Biochemist: The target is the minor capsid protein: MAFAILRHSKRGALMNNLMIHSCTYEAPATSDRDGNKTYGAPVELQRVRVVMELATVRNNEGEAKNDVGTLYYTPFVSSPQIIPEELARVTWQGKTYTIRKVYPCYTQGGEVVHHYEAALV

The starting nanobody is: QVQLQESGGGLVQAGGSLRLSCAGSGRTSSLLAMAWFRQAPGKEREFVSSINLFNDNTVYRDSVKGRFTIARDNAANAVYLQMNSLKPEDTAVYYCAALSGFFEFDYWGQGTQVTVSS

A model of the two together, with the target as the first chain:
């Protein structure tokens, strides 16, 4: 636990708060009766962090080989208040990504989410 | 570079109320959020509540929702925690904390004791 928190802390320390980003978030698409898919209305997320990096560091044994980045969202700082969802669409720097998986990371004491890590493909 | 000082702790009967205050001094303009944590004897420190310093959005642990309210003074250097309907399990040292980076609360006060008797 302390090692994992330190690892996220080191990542955050390398990308200080002056690198806090914004992006467009659209909730996962739903299908109508005709099979047309419609994503949720675009929402501009503020004070998030996007790191573009191949995600070979995920180990449940190679499952992250298609990831091209991670969106970090914290309810303590990020706005508006959302919970990132799998299959949502994220646009950042003119490129569109899909959230493959969302990992909640909890505060000490375990009950409250400190932030979400959303794998982007 | 930021100093935090808690006040307002004390002894109160179950069902009663207390208001904790946290005053910040130093270079507070870089802070992103302020929060309260608590630690009961023999237990890990746990998150209680936080307030986003840009838009006043709040986060609460479930066990205090509806009973505790975090808010800040318009001066922006101080926050308080209004604690109502206090229970013996709320007994703890309460710490003020501030977030200036993305992942860790970097500044901590010295703590104030809250004791709730039955």
């Amino acid at each position: 636990m302390a090692f994992a928190i330190l690892r996220h802390s080191k990542r955050g320390a390398l990308m200080n708060n002056l690198m806090i980003h914004s992006c467009t978030y659209e909730a996962p698409a739903t299908s109508d009766r005709d099979g047309n898919k419609t994503y949720g209305a675009p929402v501009e997320l503020q004070r998030v962090r996007v790191v573009m990096e191949l995600a070979t560091v995920r180990n449940n044994e190679g499952e992250a080989k298609n990831d091209v980045g991670t969106l970090y969202y914290t309810p303590f700082v990020s706005s508006p208040q959302i919970i990132p969802e799998e299959l949502a669409r994220v646009t950042w720097q003119g490129k569109t990504y899909t959230i493959r998986k969302v990992y909640p990371c909890y505060t000490q004491g375990g009950e409250v989410v400190h932030h979400y890590e959303a794998a982007l493909v | 570079q930021v100093q935090l000082q808690e006040s307002g702790g004390g002894l109160v009967q179950a069902g009663g109320s207390l208001r904790l205050s946290c005053a910040g001094s130093g270079r507070t303009s870089s802070l992103l959020a302020m929060a309260w944590f608590r630690q009961a004897p023999g237990k890990e420190r746990e998150f209680v509540s936080s307030i986003n310093l840009f838009n006043d959005n709040t986060v609460y642990r479930d066990s205090v929702k509806g009973r505790f309210t975090i808010a800040r003074d318009n001066a922006a250097n101080a926050v308080y925690l209004q604690m109502n309907s206090l229970k013996p399990e709320d007994t703890a040292v309460y710490y003020c904390a501030a977030l200036s980076g993305f992942f860790e609360f970097d500044y901590w006060g010295q703590g104030t004791q809250v004791t709730v008797s039955s």

Structural biologist: Every structure and binding outcome here is a computed prediction, not a measurement.

Biochemist: What is the expected binding outcome of Leu32Ile + Phe103Tyr in the nanobody?

Structural biologist: Greatly diminished binding is predicted. In the parent, our best design so far, CDR1's Leu32 rests on target Val77, while CDR3's Phe103 lies against target Tyr72, His114 and His115. The mutant has no reliable pose, so I can't tell whether the altered branching or the added hydroxyl is responsible.

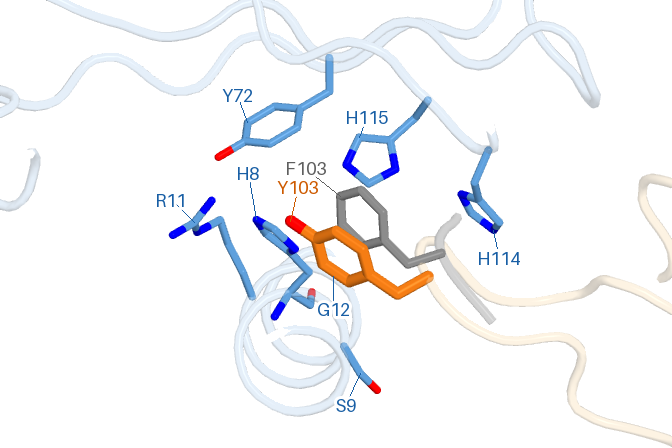
Phe103Tyr is overlaid on the parent's pose near Tyr72, His114 and His115, with the old side chain gray, the new one orange and target residues blue. Each close-up shows one of several predicted models, with close polar atoms joined by dashes; a bond that most other predictions lack is treated as absent in the text.

Biochemist: Before I order Asn57Asp, does it hurt binding?

Structural biologist: No, it's predicted to be essentially neutral, so the parent stays. This CDR2 residue grazes target Gln81 before, and Ser79 too afterward, perhaps too lightly for its charge to matter. Binder Phe102 also trades target Val48 and Arg49 for Met19 and His115.

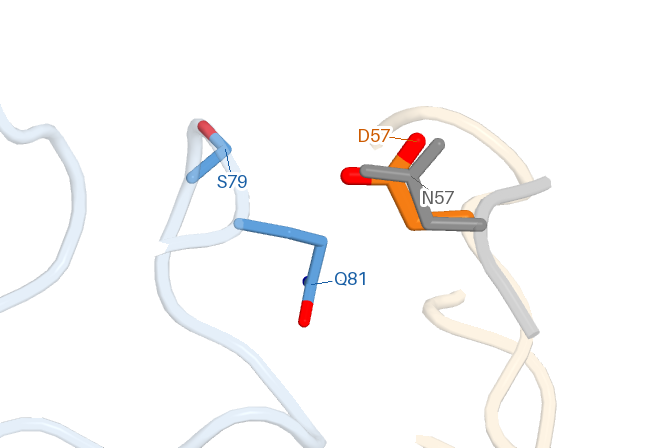
Asn57Asp is shown beside target Ser79 and Gln81.

Biochemist: Does Val59Trp + Phe103Leu make this a weaker binder?

Structural biologist: Yes, far weaker in the prediction. CDR2's Val59 normally sits against target Pro75 and Phe76. Tryptophan may crowd that spot, while leucine removes the ring facing target Tyr72, but no dependable pose emerges to check either idea.

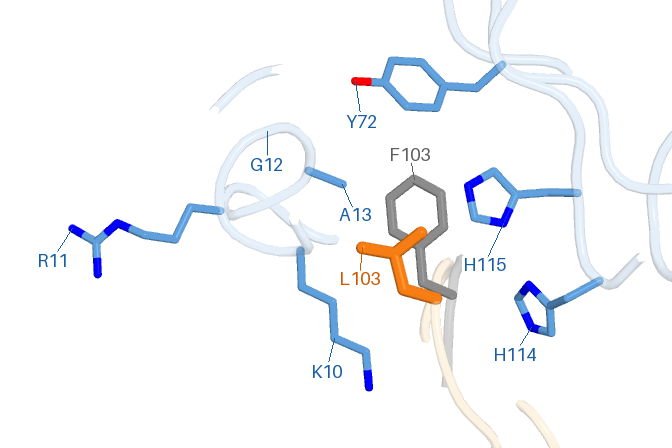
Phe103Leu is shown with target Tyr72, His114 and His115.

Biochemist: What should I expect from Phe54Leu + Phe105Trp?

Structural biologist: Diminished binding is expected. In the parent, CDR2's Phe54 leans on target Arg47, and CDR3's Phe105 meets target Phe76. One ring disappears and the other grows, but the resulting contacts are uncertain.

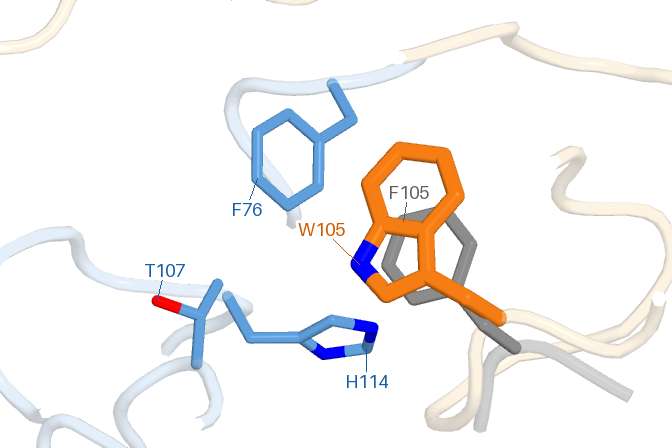
Phe105Trp appears with target Phe76, Thr107 and His114.

Biochemist: Before Asn57Pro + Ser100Gly goes on the order sheet, does it hurt?

Structural biologist: Yes, predicted binding suffers badly, with no trustworthy pose. Binder Asn57 and Ser100 only brush target Gln81 and Asn17, respectively, so contacts don't explain it. Proline restricts a backbone and glycine loosens one, which might disturb CDR2 or CDR3.

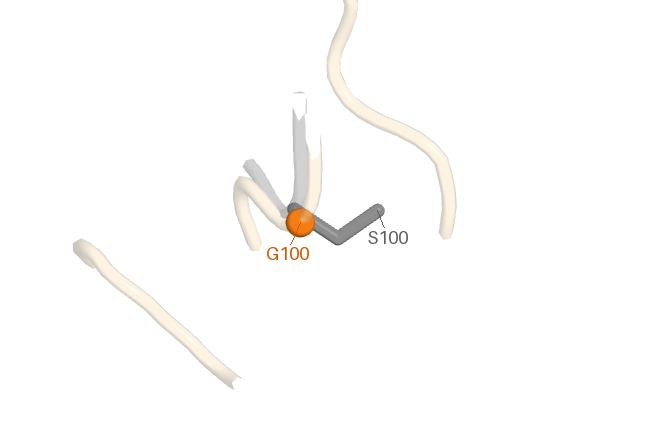
Ser100Gly is shown with no target residue close enough to draw.

Biochemist: I wonder whether Phe102Leu + Phe105Leu weakens the binder.

Structural biologist: Yes, it's modelled as much weaker. CDR3's Phe102 contacts target Val48, Arg49, Tyr72 and Thr74, and its Phe105 contacts target Phe76. Leucines may be poor substitutes for those flat rings, though the mutant can't be placed reliably.

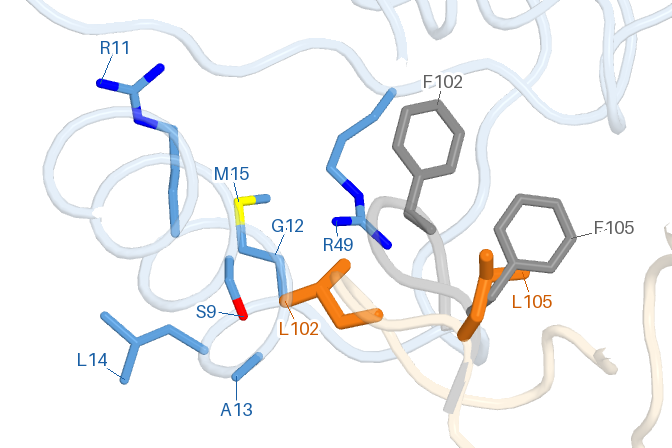
Phe102Leu + Phe105Leu is overlaid on the parent's pose near target Arg11, Met15 and Arg49.

Biochemist: What is the likely outcome of Ser100Thr + Glu104Val?

Structural biologist: The predicted outcome is reduced binding, with an uncertain pose. These CDR3 positions only skim target Asn17 and His114 in the parent. Both replacements branch close to the backbone, so the cost may lie in loop shape.

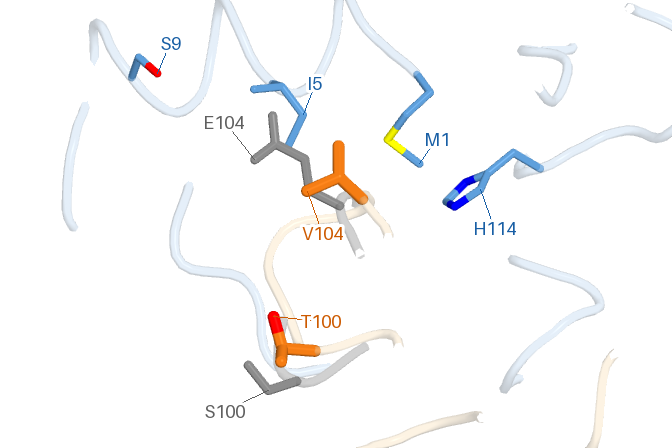
Ser100Thr + Glu104Val appears with target Met1, Ile5, Ser9 and His114.

Biochemist: Before I order Asn57Asp + Leu99Met, does it hurt binding?

Structural biologist: No, it's predicted to help, and this becomes the parent. CDR3's Leu99 hardly reaches target Phe76 and Val77, whereas the longer, flexible methionine settles against Phe76. Binder Asp57 still only grazes the target and is neutral alone, which points to Met99, at least in this pairing.

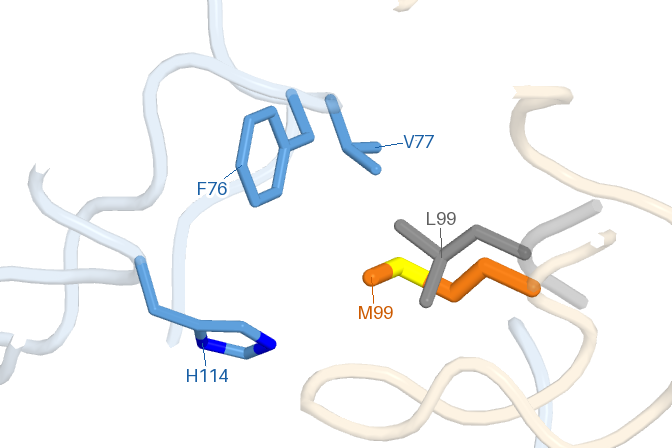
Leu99Met is shown with target Phe76, Val77 and His114.

Biochemist: Would Phe54Tyr + Phe105His make a weaker binder?

Structural biologist: Yes, a far weaker one is predicted. Both mutations make a ring more polar, one facing target Arg47 and the other target Phe76. That could spoil hydrophobic packing, but there is no credible pose to confirm it.

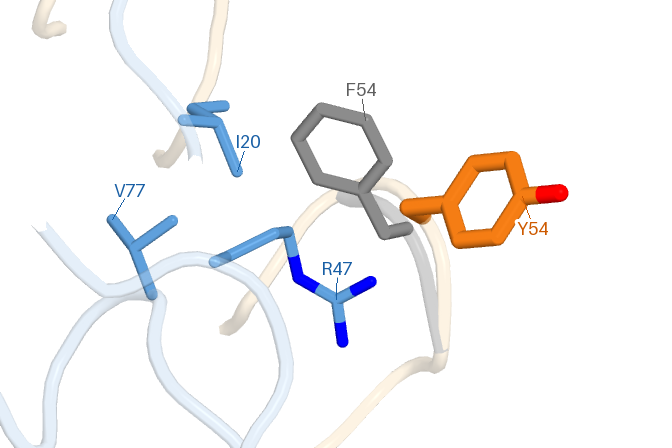
Phe54Tyr is overlaid on the parent's pose beside target Ile20, Arg47 and Val77.

Biochemist: What do you expect of Phe54Leu + Gly101Asn?

Structural biologist: Binding is expected to diminish. Leucine still meets target Arg47, without an aromatic face. CDR3's position 101 goes from brushing target Met15 and Asn16 to brushing Gly12, Ala13 and Asn16, and binder Phe102 gains target Met19. Losing either the ring or glycine's flexibility could be the cost.

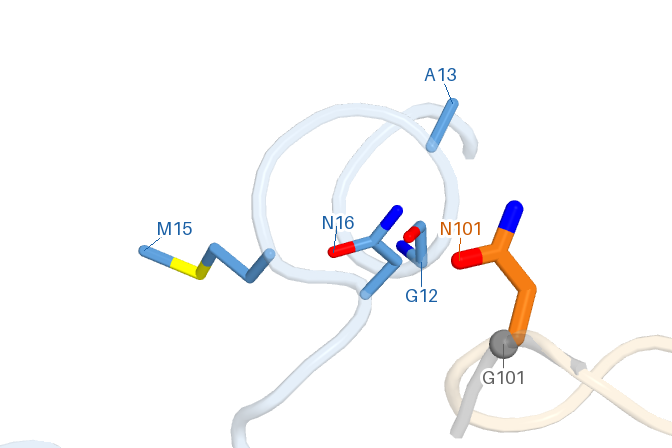
Gly101Asn appears with target Gly12, Ala13, Met15 and Asn16.

Biochemist: If I order Phe54Trp alone, does binding suffer?

Structural biologist: Yes, it's expected to. Tryptophan keeps the contact with target Arg47, and binder Phe103 gains target Thr74, so the contacts don't explain the decline. The larger ring may simply fit less well.

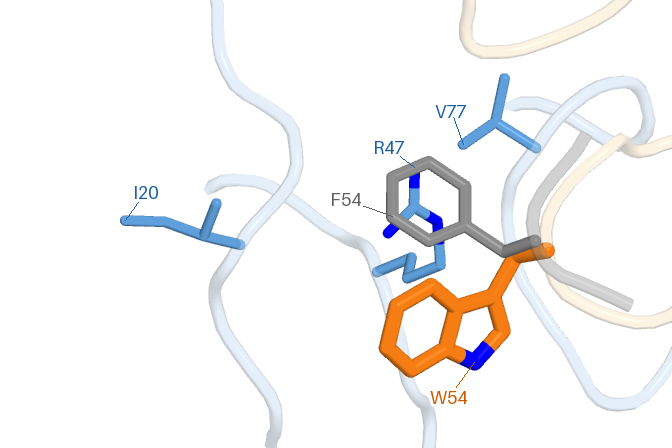
Phe54Trp is shown with target Ile20, Arg47 and Val77.

Biochemist: Can you tell me whether Phe102Ser + Phe103Met weakens it?

Structural biologist: It's predicted to be stronger, in fact, and both mutations carry forward. In this parent Phe102 has no stable partner, whereas the small serine nestles against target Asn17. Met103 keeps the ring's contacts with target Tyr72 and His115 and the backbone hydrogen bond to His114, though it stops packing against His114. It adds target Met19 and Thr74, plus a backbone-to-backbone hydrogen bond with Asn17. A flexible chain may follow this surface better, but I can't separate the two mutations.

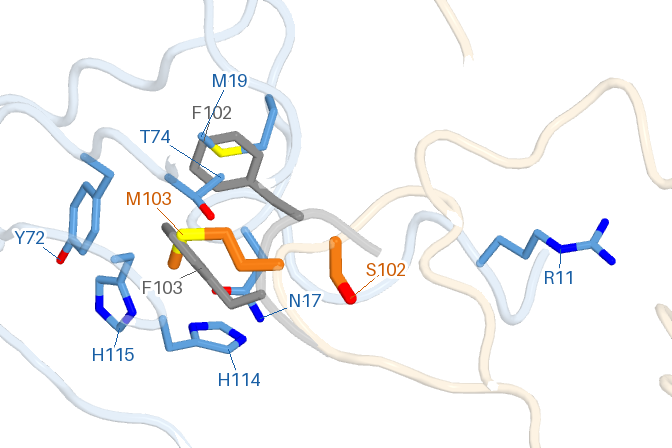
Phe102Ser + Phe103Met appears with target Asn17, Met19, Tyr72, Thr74, His114 and His115.

Biochemist: What is the expected outcome of Leu32Trp?

Structural biologist: Greatly improved binding is predicted, making this the new parent. Leucine reaches only target Val77, while tryptophan spans Met19, Arg47 and Val77. Its broad ring plausibly covers the two hydrophobic side chains while offering arginine an aromatic face. That apparently outweighs binder Ser50 losing contact with target Phe76.

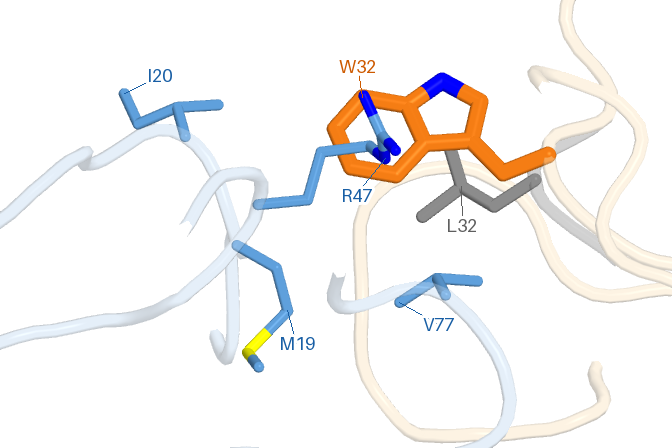
Leu32Trp is shown with target Met19, Ile20, Arg47 and Val77.

Biochemist: Before I order Phe54Glu + Met103Tyr, does it hurt?

Structural biologist: Yes, computed binding suffers. Glutamate replaces the packing against target Arg47 with a salt bridge, and tyrosine keeps methionine's contacts while adding packing against target Asn17 and His114. Those gains don't explain the result; perhaps stripping water from the new polar groups costs more than they return.

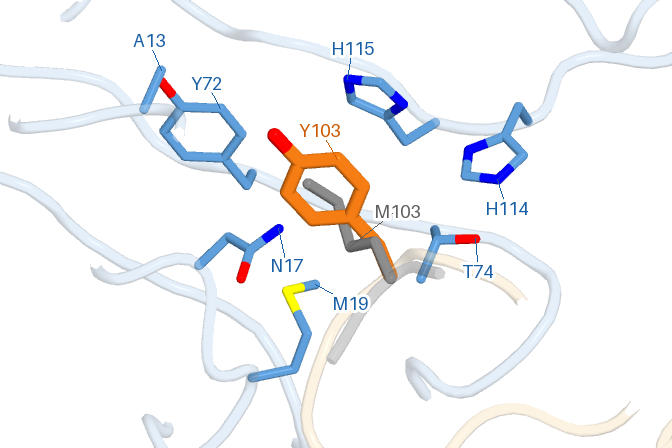
Met103Tyr appears with target Asn17, Met19, Tyr72, Thr74, His114 and His115.

Biochemist: Does Phe54Thr make it a weaker binder?

Structural biologist: Yes, weaker as modelled. Threonine still touches target Arg47 and adds a hydrogen bond to it, while binder Met103 loses target Thr74. The bond seemingly can't replace a broad ring against arginine.

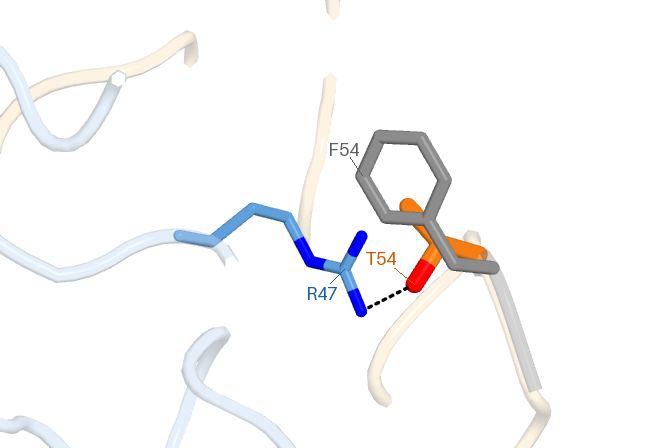
Phe54Thr is shown beside target Arg47.

Biochemist: What is the outlook for Ser102Met + Phe105Tyr?

Structural biologist: Sharply diminished binding is expected. Methionine adds bulk where serine meets target Asn17, and tyrosine adds a hydroxyl to the ring facing target Phe76. Either might disrupt CDR3's fit, but the pose is too uncertain to say.

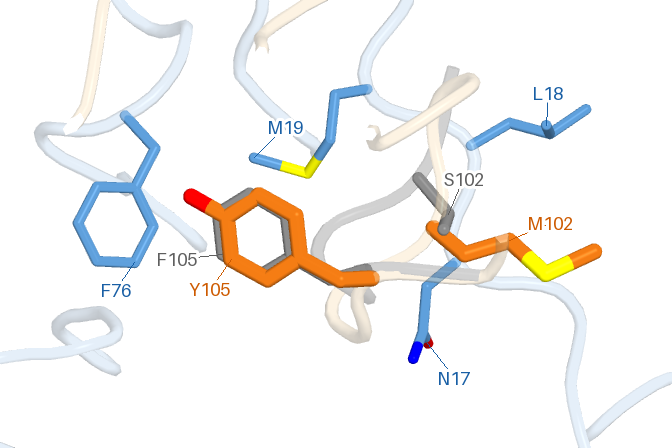
Ser102Met + Phe105Tyr is overlaid on the parent's pose near target Asn17, Leu18, Met19 and Phe76.

Biochemist: Before Asn52His + Met99Leu goes on the sheet, does it harm binding?

Structural biologist: Yes, severely in the prediction, and no reliable pose remains. CDR2's Asn52 hydrogen-bonds to the backbone of target Val77, a geometry histidine may not reproduce. Binder Met99 rests on target Phe76 and Val77, which leucine hardly reaches in the starting design.

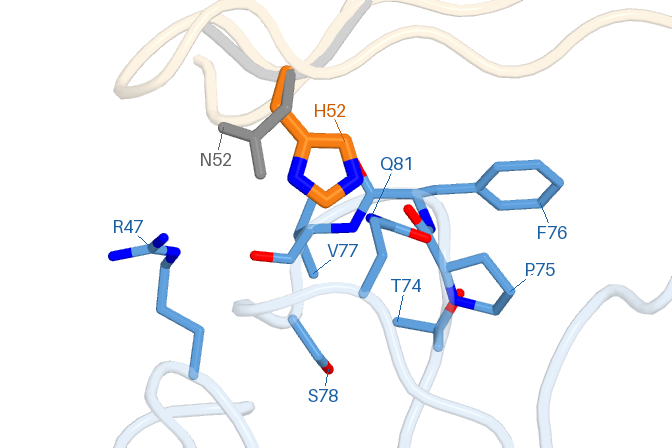
Asn52His is overlaid on the parent's pose near target Phe76, Val77 and Ser78.

Biochemist: I wonder whether Phe54Tyr alone weakens the binder.

Structural biologist: Yes, it's predicted to be weaker. The ring stays against target Arg47, and binder Ser50 regains target Phe76, so the contacts offer no clear cause. Even an added hydroxyl seems unwelcome here.

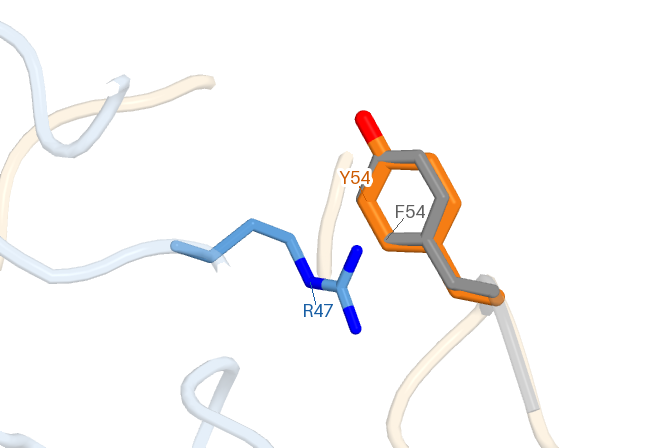
Phe54Tyr is shown beside target Arg47.

Biochemist: What should I expect from Phe54His + Met99Phe?

Structural biologist: Much poorer predicted binding. Histidine offers target Arg47 a smaller, more polar ring, and rigid phenylalanine may not fit where methionine meets target Phe76 and Val77. Without a dependable pose, both remain inferences.

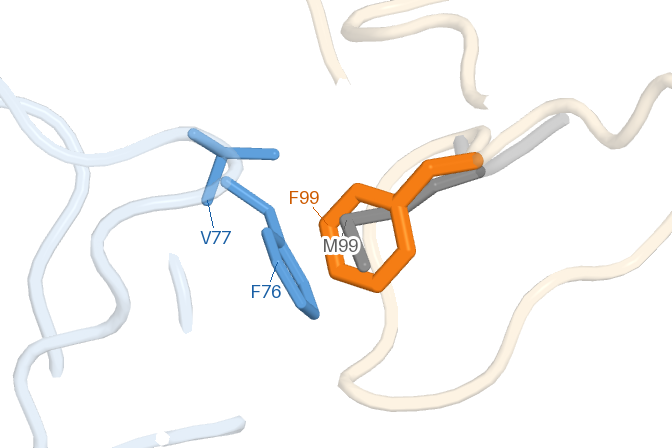
Met99Phe appears with target Phe76 and Val77.

Biochemist: Which design is best overall?

Structural biologist: The one carrying Leu32Trp + Asn57Asp + Leu99Met + Phe102Ser + Phe103Met, which has a confidently modelled interface and far better predicted binding than the start: QVQLQESGGGLVQAGGSLRLSCAGSGRTSSLWAMAWFRQAPGKEREFVSSINLFNDDTVYRDSVKGRFTIARDNAANAVYLQMNSLKPEDTAVYYCAAMSGSMEFDYWGQGTQVTVSS

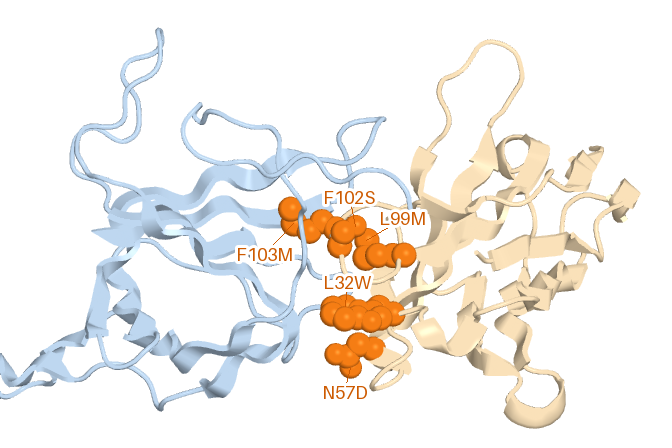
The final complex shows the target in pale blue and the binder in pale orange, with mutated side chains as orange spheres.

Biochemist: So what does this target want from a binder?

Structural biologist: The predictions favor hydrophobic cover around target Phe76, supplied by the binder's framework Phe47 along with Val59, Met99 and Phe105. They favor a large aromatic at binder position 32, bridging target Met19, Arg47 and Val77, and phenylalanine at 54 against that same arginine. In CDR3, they prefer flexible methionine at 99, and small Ser102 paired with Met103, which reaches target Met19, Tyr72, Thr74 and His115.

Polar contacts complete the modelled interface. Binder Asn52 hydrogen-bonds to the backbone of target Val77, binder Asp57 bonds to target Gln81, and framework Arg61 forms a salt bridge with target Glu111. Binder Gly101 and Met103 make backbone hydrogen bonds with target Met19 and His114, respectively.

The predictions argue against replacing binder Phe54: tryptophan, tyrosine and threonine each fare worse alone, even when a hydrogen bond is gained. They also suggest caution with binder Phe105 and Ser100, and with proline at 57, although those changes only appear alongside other mutations.